# A helical minibinder against a bacterial cytoplasmic protein

The starting design, a 90-residue minibinder, laid two helices against a bacterial cytoplasmic protein.

Target sequence: MNKDREKVLNRLKRIEGQIRGLQRLVESGAPCVDVITQMSAVTSAMKKTAGVIIVNNMNKCIHEVSENPEVRQKEFQMALMRFIDLS

Starting binder sequence: SVEEIVRAAMAKRMFEILVTLKKEAEKRGWSEDELHRKFMKAARLMKKAYKEVLKEMKEKAGLPEEKQKEIASKKAEKAKRKILDELLNE

Binder helix 1 pressed Met14, Phe15 and Leu18 onto a nonpolar surface including target Met58, Phe76, Leu80 and Ile84. Helix 2 ran past target Gly51 and Phe83 toward the target's C-terminus. All structures and outcomes here were computed, so they are predictions of binding rather than measurements.

Each candidate was compared with the parent sequence, the best design up to that point. Residues belong to the binder unless labelled as the target's.

## The central nonpolar surface

The first candidate, M14W/M40Y, changed Met14, which touched target Leu80 and Ile84, and Met40, which touched target Lys48 and Phe83. It was predicted to weaken binding. Both rings added backbone hydrogen bonds, but Phe39 lost target Leu80, suggesting that the extra bulk disturbed neighbouring packing.

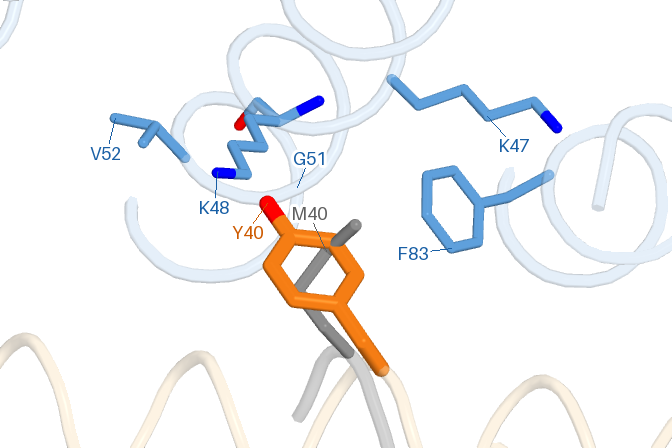
M40Y near target Lys48, Gly51 and Phe83, with the old side chain gray, the new one orange and target residues blue. In every panel, a dashed line is a polar contact in that particular model; the text follows the consensus of the predictions, so the two can differ.

In F15L/L18A/R44Y, Phe15 had lain against target Met58, Gln73, Phe76, Gln77 and Leu80, Leu18 against target Met58 and Phe76, and Arg44 had grazed target Ser87. The modelled interface deteriorated sharply. Leu15 lost target Met58, Ala18 lost target Phe76, and Tyr44 found no steady partner. Shrinking two neighbouring hydrophobic residues probably left the core underfilled.

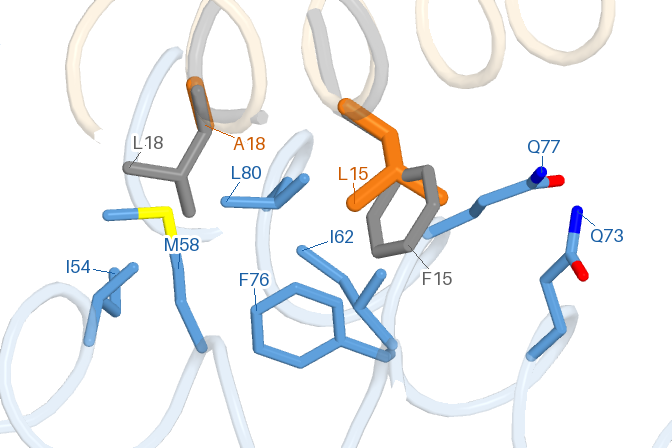
F15L and L18A beside target Met58, Phe76 and Leu80.

## The rim from target Gly51 to Ile62

V19K/H36L replaced Val19, on target Met58, and His36, which hydrogen-bonded to the backbone of target Lys48 and Val52. This candidate came out ahead in the prediction and became the parent sequence. Lys19 still touched target Met58, while Leu36 rested on target Gly51 and Val52 without hydrogen bonds. Leucine may suit the flat patch a glycine leaves, though the mutations were not separated.

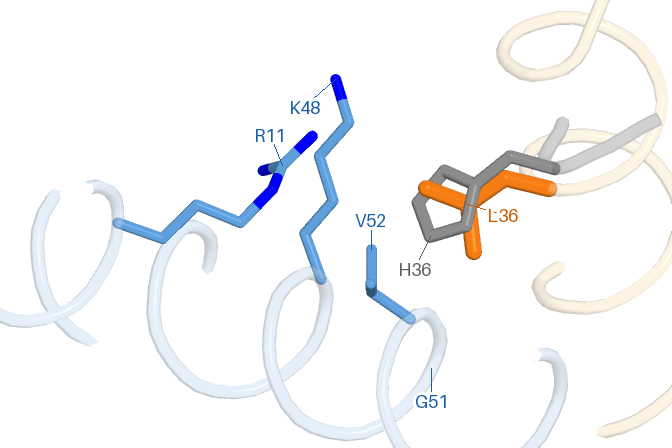
H36L with target Lys48, Gly51 and Val52.

Next came K22M/V53I. Lys22 had touched target Met58 and hydrogen-bonded to target Asn59; Val53 had no steady target contact. The modelled interface improved, and both mutations were kept. Met22 lay against target Met58, Asn59 and Ile62, plausibly extending the hydrophobic seam. Ile53 made no steady contact, though an indirect contribution remained possible.

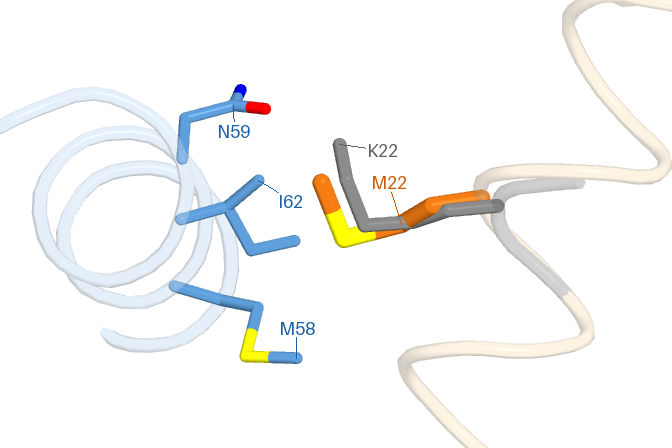
K22M with target Met58, Asn59 and Ile62.

F15T/M22N/F39Q altered that methionine, the central Phe15, and Phe39, which covered target Gly51, Ile54, Val55, Leu80 and Phe83. Predicted binding was far worse. Thr15 retained only target Phe76, and the two amides scarcely reached the target. Smaller polar groups were probably poor partners for so greasy a surface.

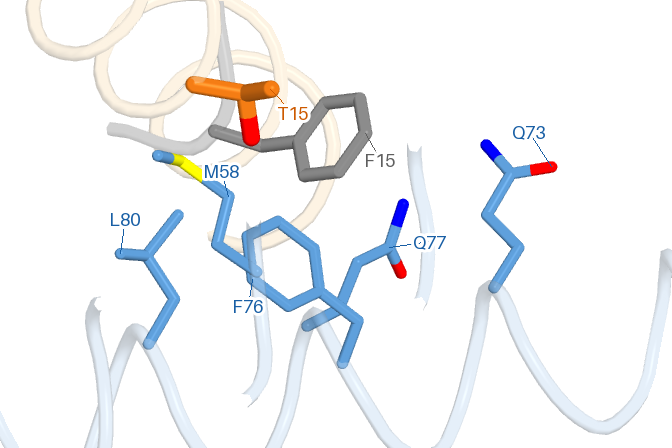
F15T among target Met58, Phe76, Gln77 and Leu80.

## Around the target's C-terminal helix

In R7N/M40W/K58M, Arg7 had formed a salt bridge with target Asp85, Met40 had touched target Lys47, Lys48 and Phe83, and Lys58 had no steady partner. The combination was predicted to strengthen binding, and all three were carried forward. Trp40 spanned target Lys47, Phe83, Leu86 and Ser87 and hydrogen-bonded to the first one's backbone. Its broad ring offered the likeliest explanation, since Asn7 gave up the salt bridge and the binder's new Met58 made no steady contact.

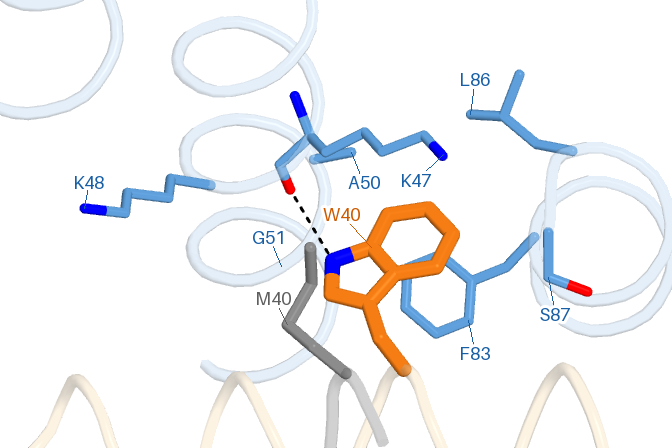
M40W with target Lys47, Phe83, Leu86 and Ser87.

A43V/R44S changed Ala43, which sat on target Phe83, and Arg44; both also met target Ser87, the alanine through a backbone hydrogen bond. The candidate fell far behind in the prediction. Val43 shifted to target Ile84, Ser44 lost contact, and both Met14 and Phe15 left target Leu80. A branched side chain may have wedged the helices apart.

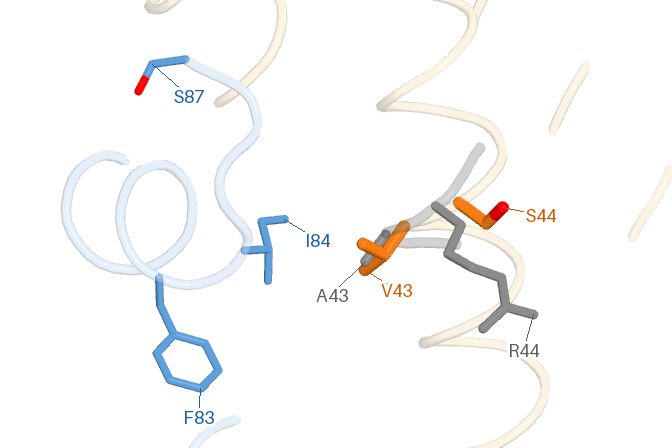
A43V and R44S near target Phe83, Ile84 and Ser87.

N7D/K47R involved Asn7, on target Met81, and the binder's Lys47, which lay on target Ile84 and Asp85 and hydrogen-bonded to the backbone of target Asp85 and Ser87. Predicted binding was essentially unchanged, so the parent sequence stayed. Asp7 only brushed target Met81, while Arg47 kept the packing and bonded to target Ser87, apparently doing much the same job as lysine.

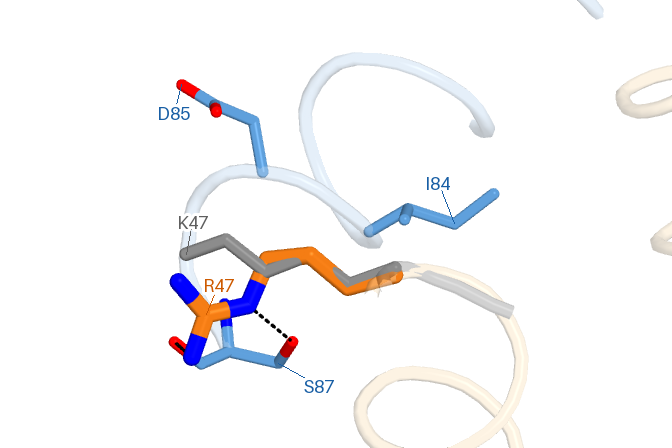
K47R with target Ile84, Asp85 and Ser87.

Before A11Q/L18R/Y50F, Ala11 touched target Gln77 and Met81, Leu18 target Met58, and Tyr50 target Met81. The result was predicted to bind far worse. No reliable arrangement of the complex emerged, so new contacts could not be read. A charge at the hydrophobic position 18 was one possible cause.

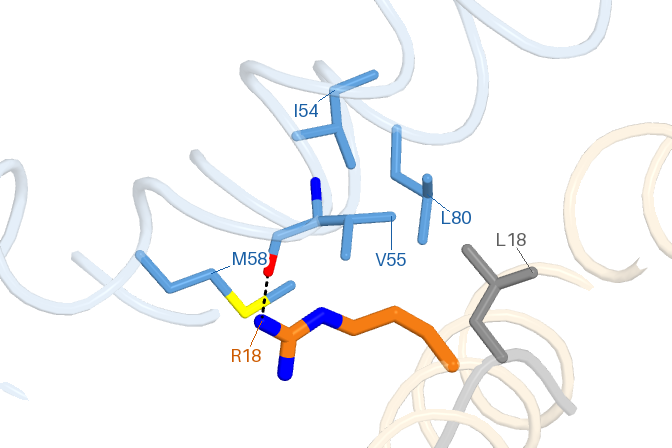
L18R near target Ile54, Val55, Met58 and Leu80.

M22K/W40M/K47L took Met22 from target Met58 and Ile62, Trp40 from its site beside target Phe83, and the binder's Lys47 from the target's terminal backbone. The modelled interface deteriorated greatly. Lys22 lost target Ile62, Met40 missed target Leu86 and Ser87, and Leu47 kept only target Ile84. Leucine's side chain cannot donate hydrogen bonds, so polar and nonpolar losses probably added up.

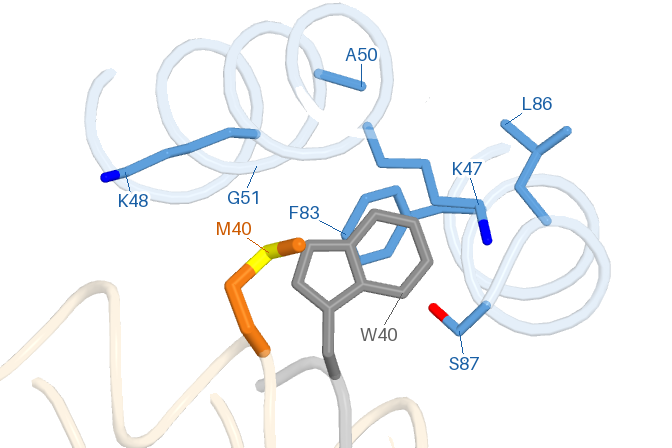
W40M with target Lys47, Phe83, Leu86 and Ser87.

## The aromatic positions and their neighbours

L36Y/W40Y put tyrosines in place of Leu36, on target Gly51, and Trp40, whose reach extended to target Leu86 and Ser87. It came out behind in the prediction. Tyr36 added target Lys48 and Val52, while Tyr40 kept the backbone hydrogen bond but missed both terminal residues. That hinted that tryptophan's reach mattered beyond its hydrogen bond.

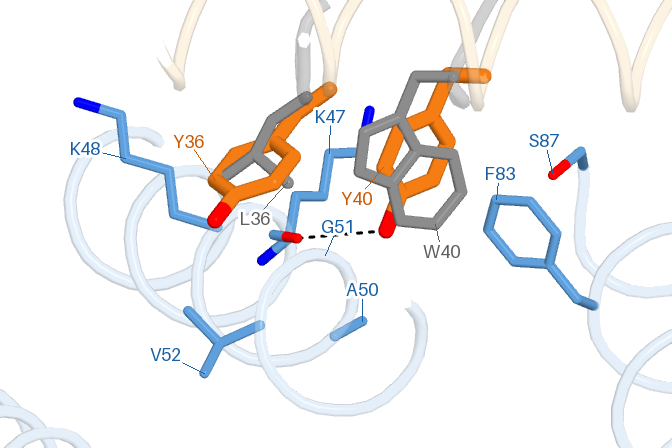
W40Y and L36Y with target Lys47, Lys48, Gly51 and Phe83.

F15I/A43V changed Phe15, by then against target Met58, Cys61, Phe76 and Leu80, and Ala43, on target Phe83. It was predicted to weaken binding greatly. Ile15 touched only target Phe76 and Gln77, and Val43 again moved to target Ile84. Branching close to the backbone seemed to fit poorly at one or both sites.

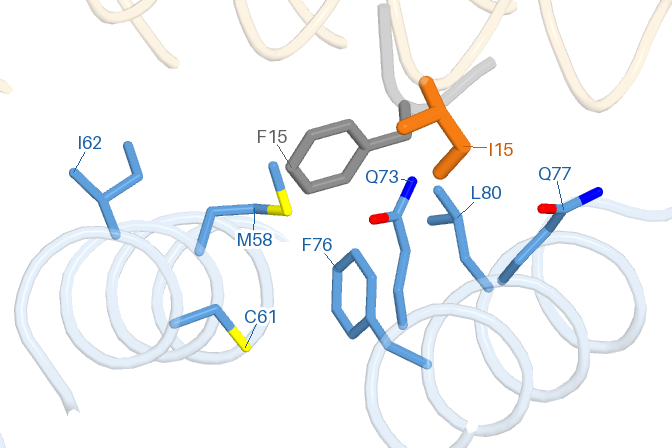
F15I with target Met58, Cys61, Phe76 and Leu80.

W40M/A43K replaced both Trp40 and Ala43, neighbours over target Phe83 and Ser87. This candidate was predicted to bind much worse. Lys43 reached target Phe83, Ile84 and Leu86, but Met40 covered less and Met14 lost target Phe83. Lysine's extra contacts may not have repaid placing a charge among hydrophobic residues.

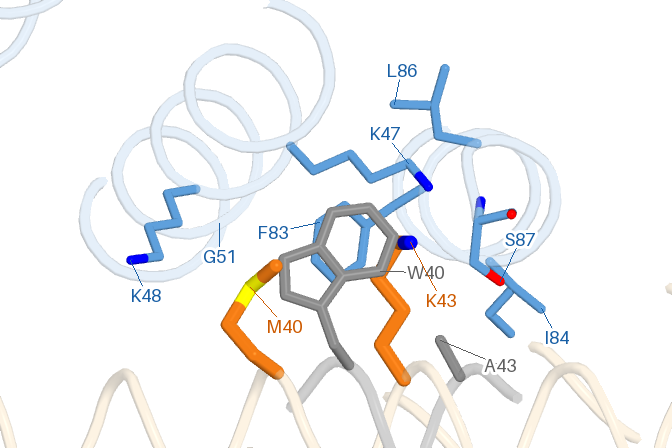
W40M and A43K near target Phe83, Ile84 and Leu86.

N7D/F39L altered Asn7, on target Met81, and Phe39, on target Ile54, Val55 and Phe83. The prediction came out about level, and the parent sequence was retained. Asp7 again just grazed target Met81, and Leu39 touched target Gly51, Ile54 and Phe83. Position 39 apparently accepted a sizeable hydrophobe without a ring.

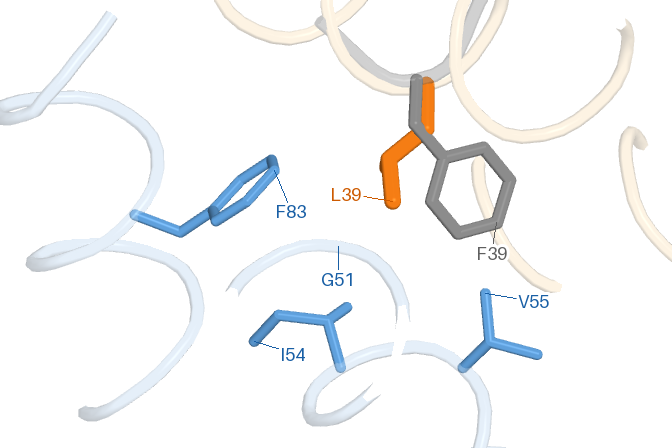
F39L with target Gly51, Ile54, Val55 and Phe83.

In A11K/F15H, Ala11 had faced target Gln77 and Met81, and Phe15 had filled its hydrophobic pocket. The modelled interface deteriorated. Lys11 kept both contacts, and His15 hydrogen-bonded to target Gln77 but lost target Cys61. A polar ring was probably an incomplete substitute for phenylalanine.

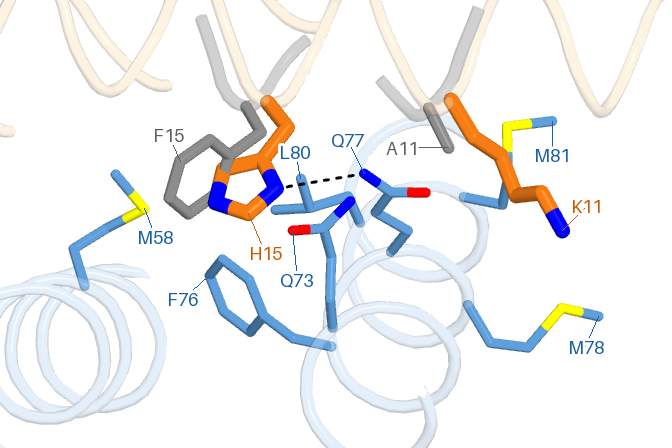
F15H and A11K with target Phe76, Gln77, Leu80 and Met81.

A11G/W40M/A43V changed Ala11, on target Gln77 and Met81, together with Trp40 and Ala43, both on target Phe83. It finished far behind in the prediction. Gly11 hardly touched the target, Met40 lost the terminal residues, and Val43 lacked the bond to target Ser87. Glycine may also have loosened helix 1.

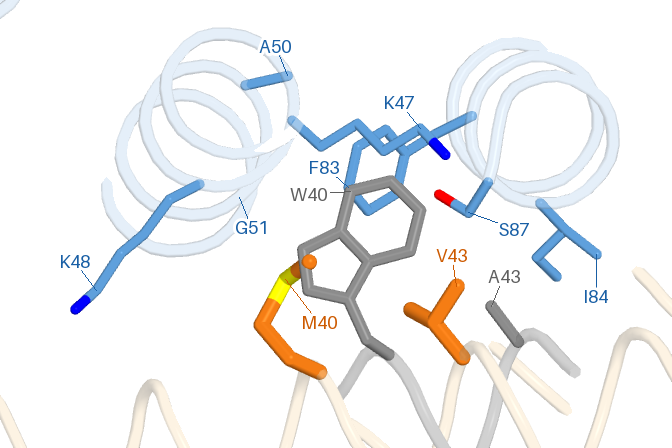
W40M and A43V with target Lys47, Phe83, Ile84 and Ser87.

M14F/F15L/W40M replaced Met14, on target Leu80, Phe83 and Ile84, the adjacent Phe15 in its pocket, and Trp40 at the target's terminus. Binding was predicted to weaken sharply. Phe14 lost target Phe83, Leu15 lost target Cys61, and Met40 again fell short of target Leu86. Staying hydrophobic was apparently insufficient without the matching shapes.

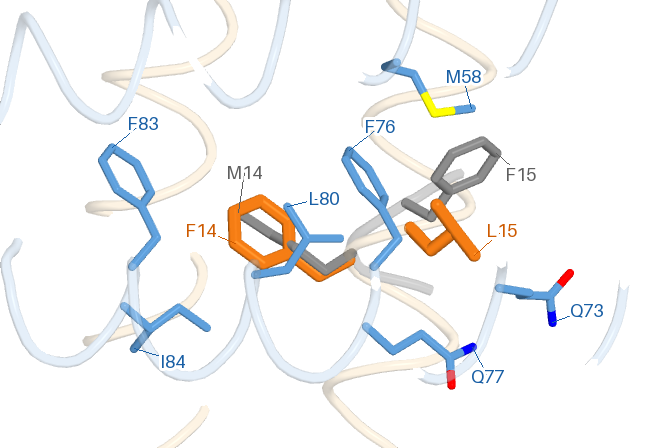
F15L and M14F with target Met58, Phe76, Leu80 and Phe83.

## What the target wants from a binder

The best design carried R7N/V19K/K22M/H36L/M40W/V53I/K58M. It was predicted to bind far better than the start, with a confidently modelled interface.

Final binder sequence: SVEEIVNAAMAKRMFEILKTLMKEAEKRGWSEDELLRKFWKAARLMKKAYKEILKEMMEKAGLPEEKQKEIASKKAEKAKRKILDELLNE

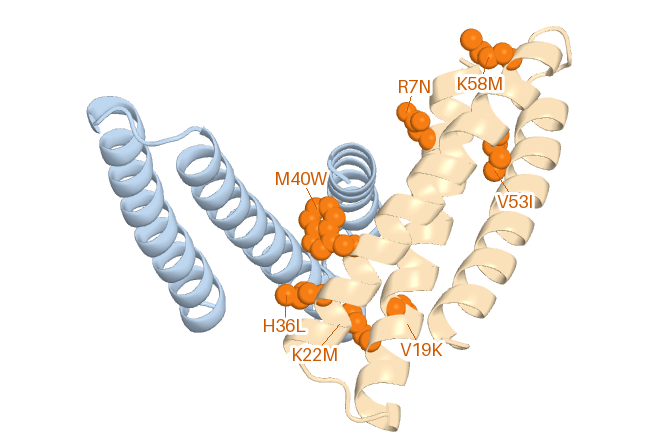
The final complex, with the target pale blue, the binder pale orange and side chains changed from the start as orange spheres.

Mutations always came in groups, so single-position preferences remained inferences. The predictions favored a hydrophobic core of Met14, Phe15 and Leu18 over target Met58, Phe76, Leu80 and Ile84, with Met22 reaching target Ile62. On helix 2 they favored Leu36 over target Gly51, phenylalanine or leucine at 39, Trp40 reaching target Leu86, a small Ala43 against target Phe83, and lysine or arginine at 47 bonding to the target's terminus. The salt bridge from position 7 appeared dispensable.

The predictions argued against replacing Phe15 or Trp40, enlarging Ala43, swapping Ala11 or Met14 for the residues tried, and putting polar groups in the core. Extra hydrogen bonds did not rescue modelled binding when the nonpolar fit suffered.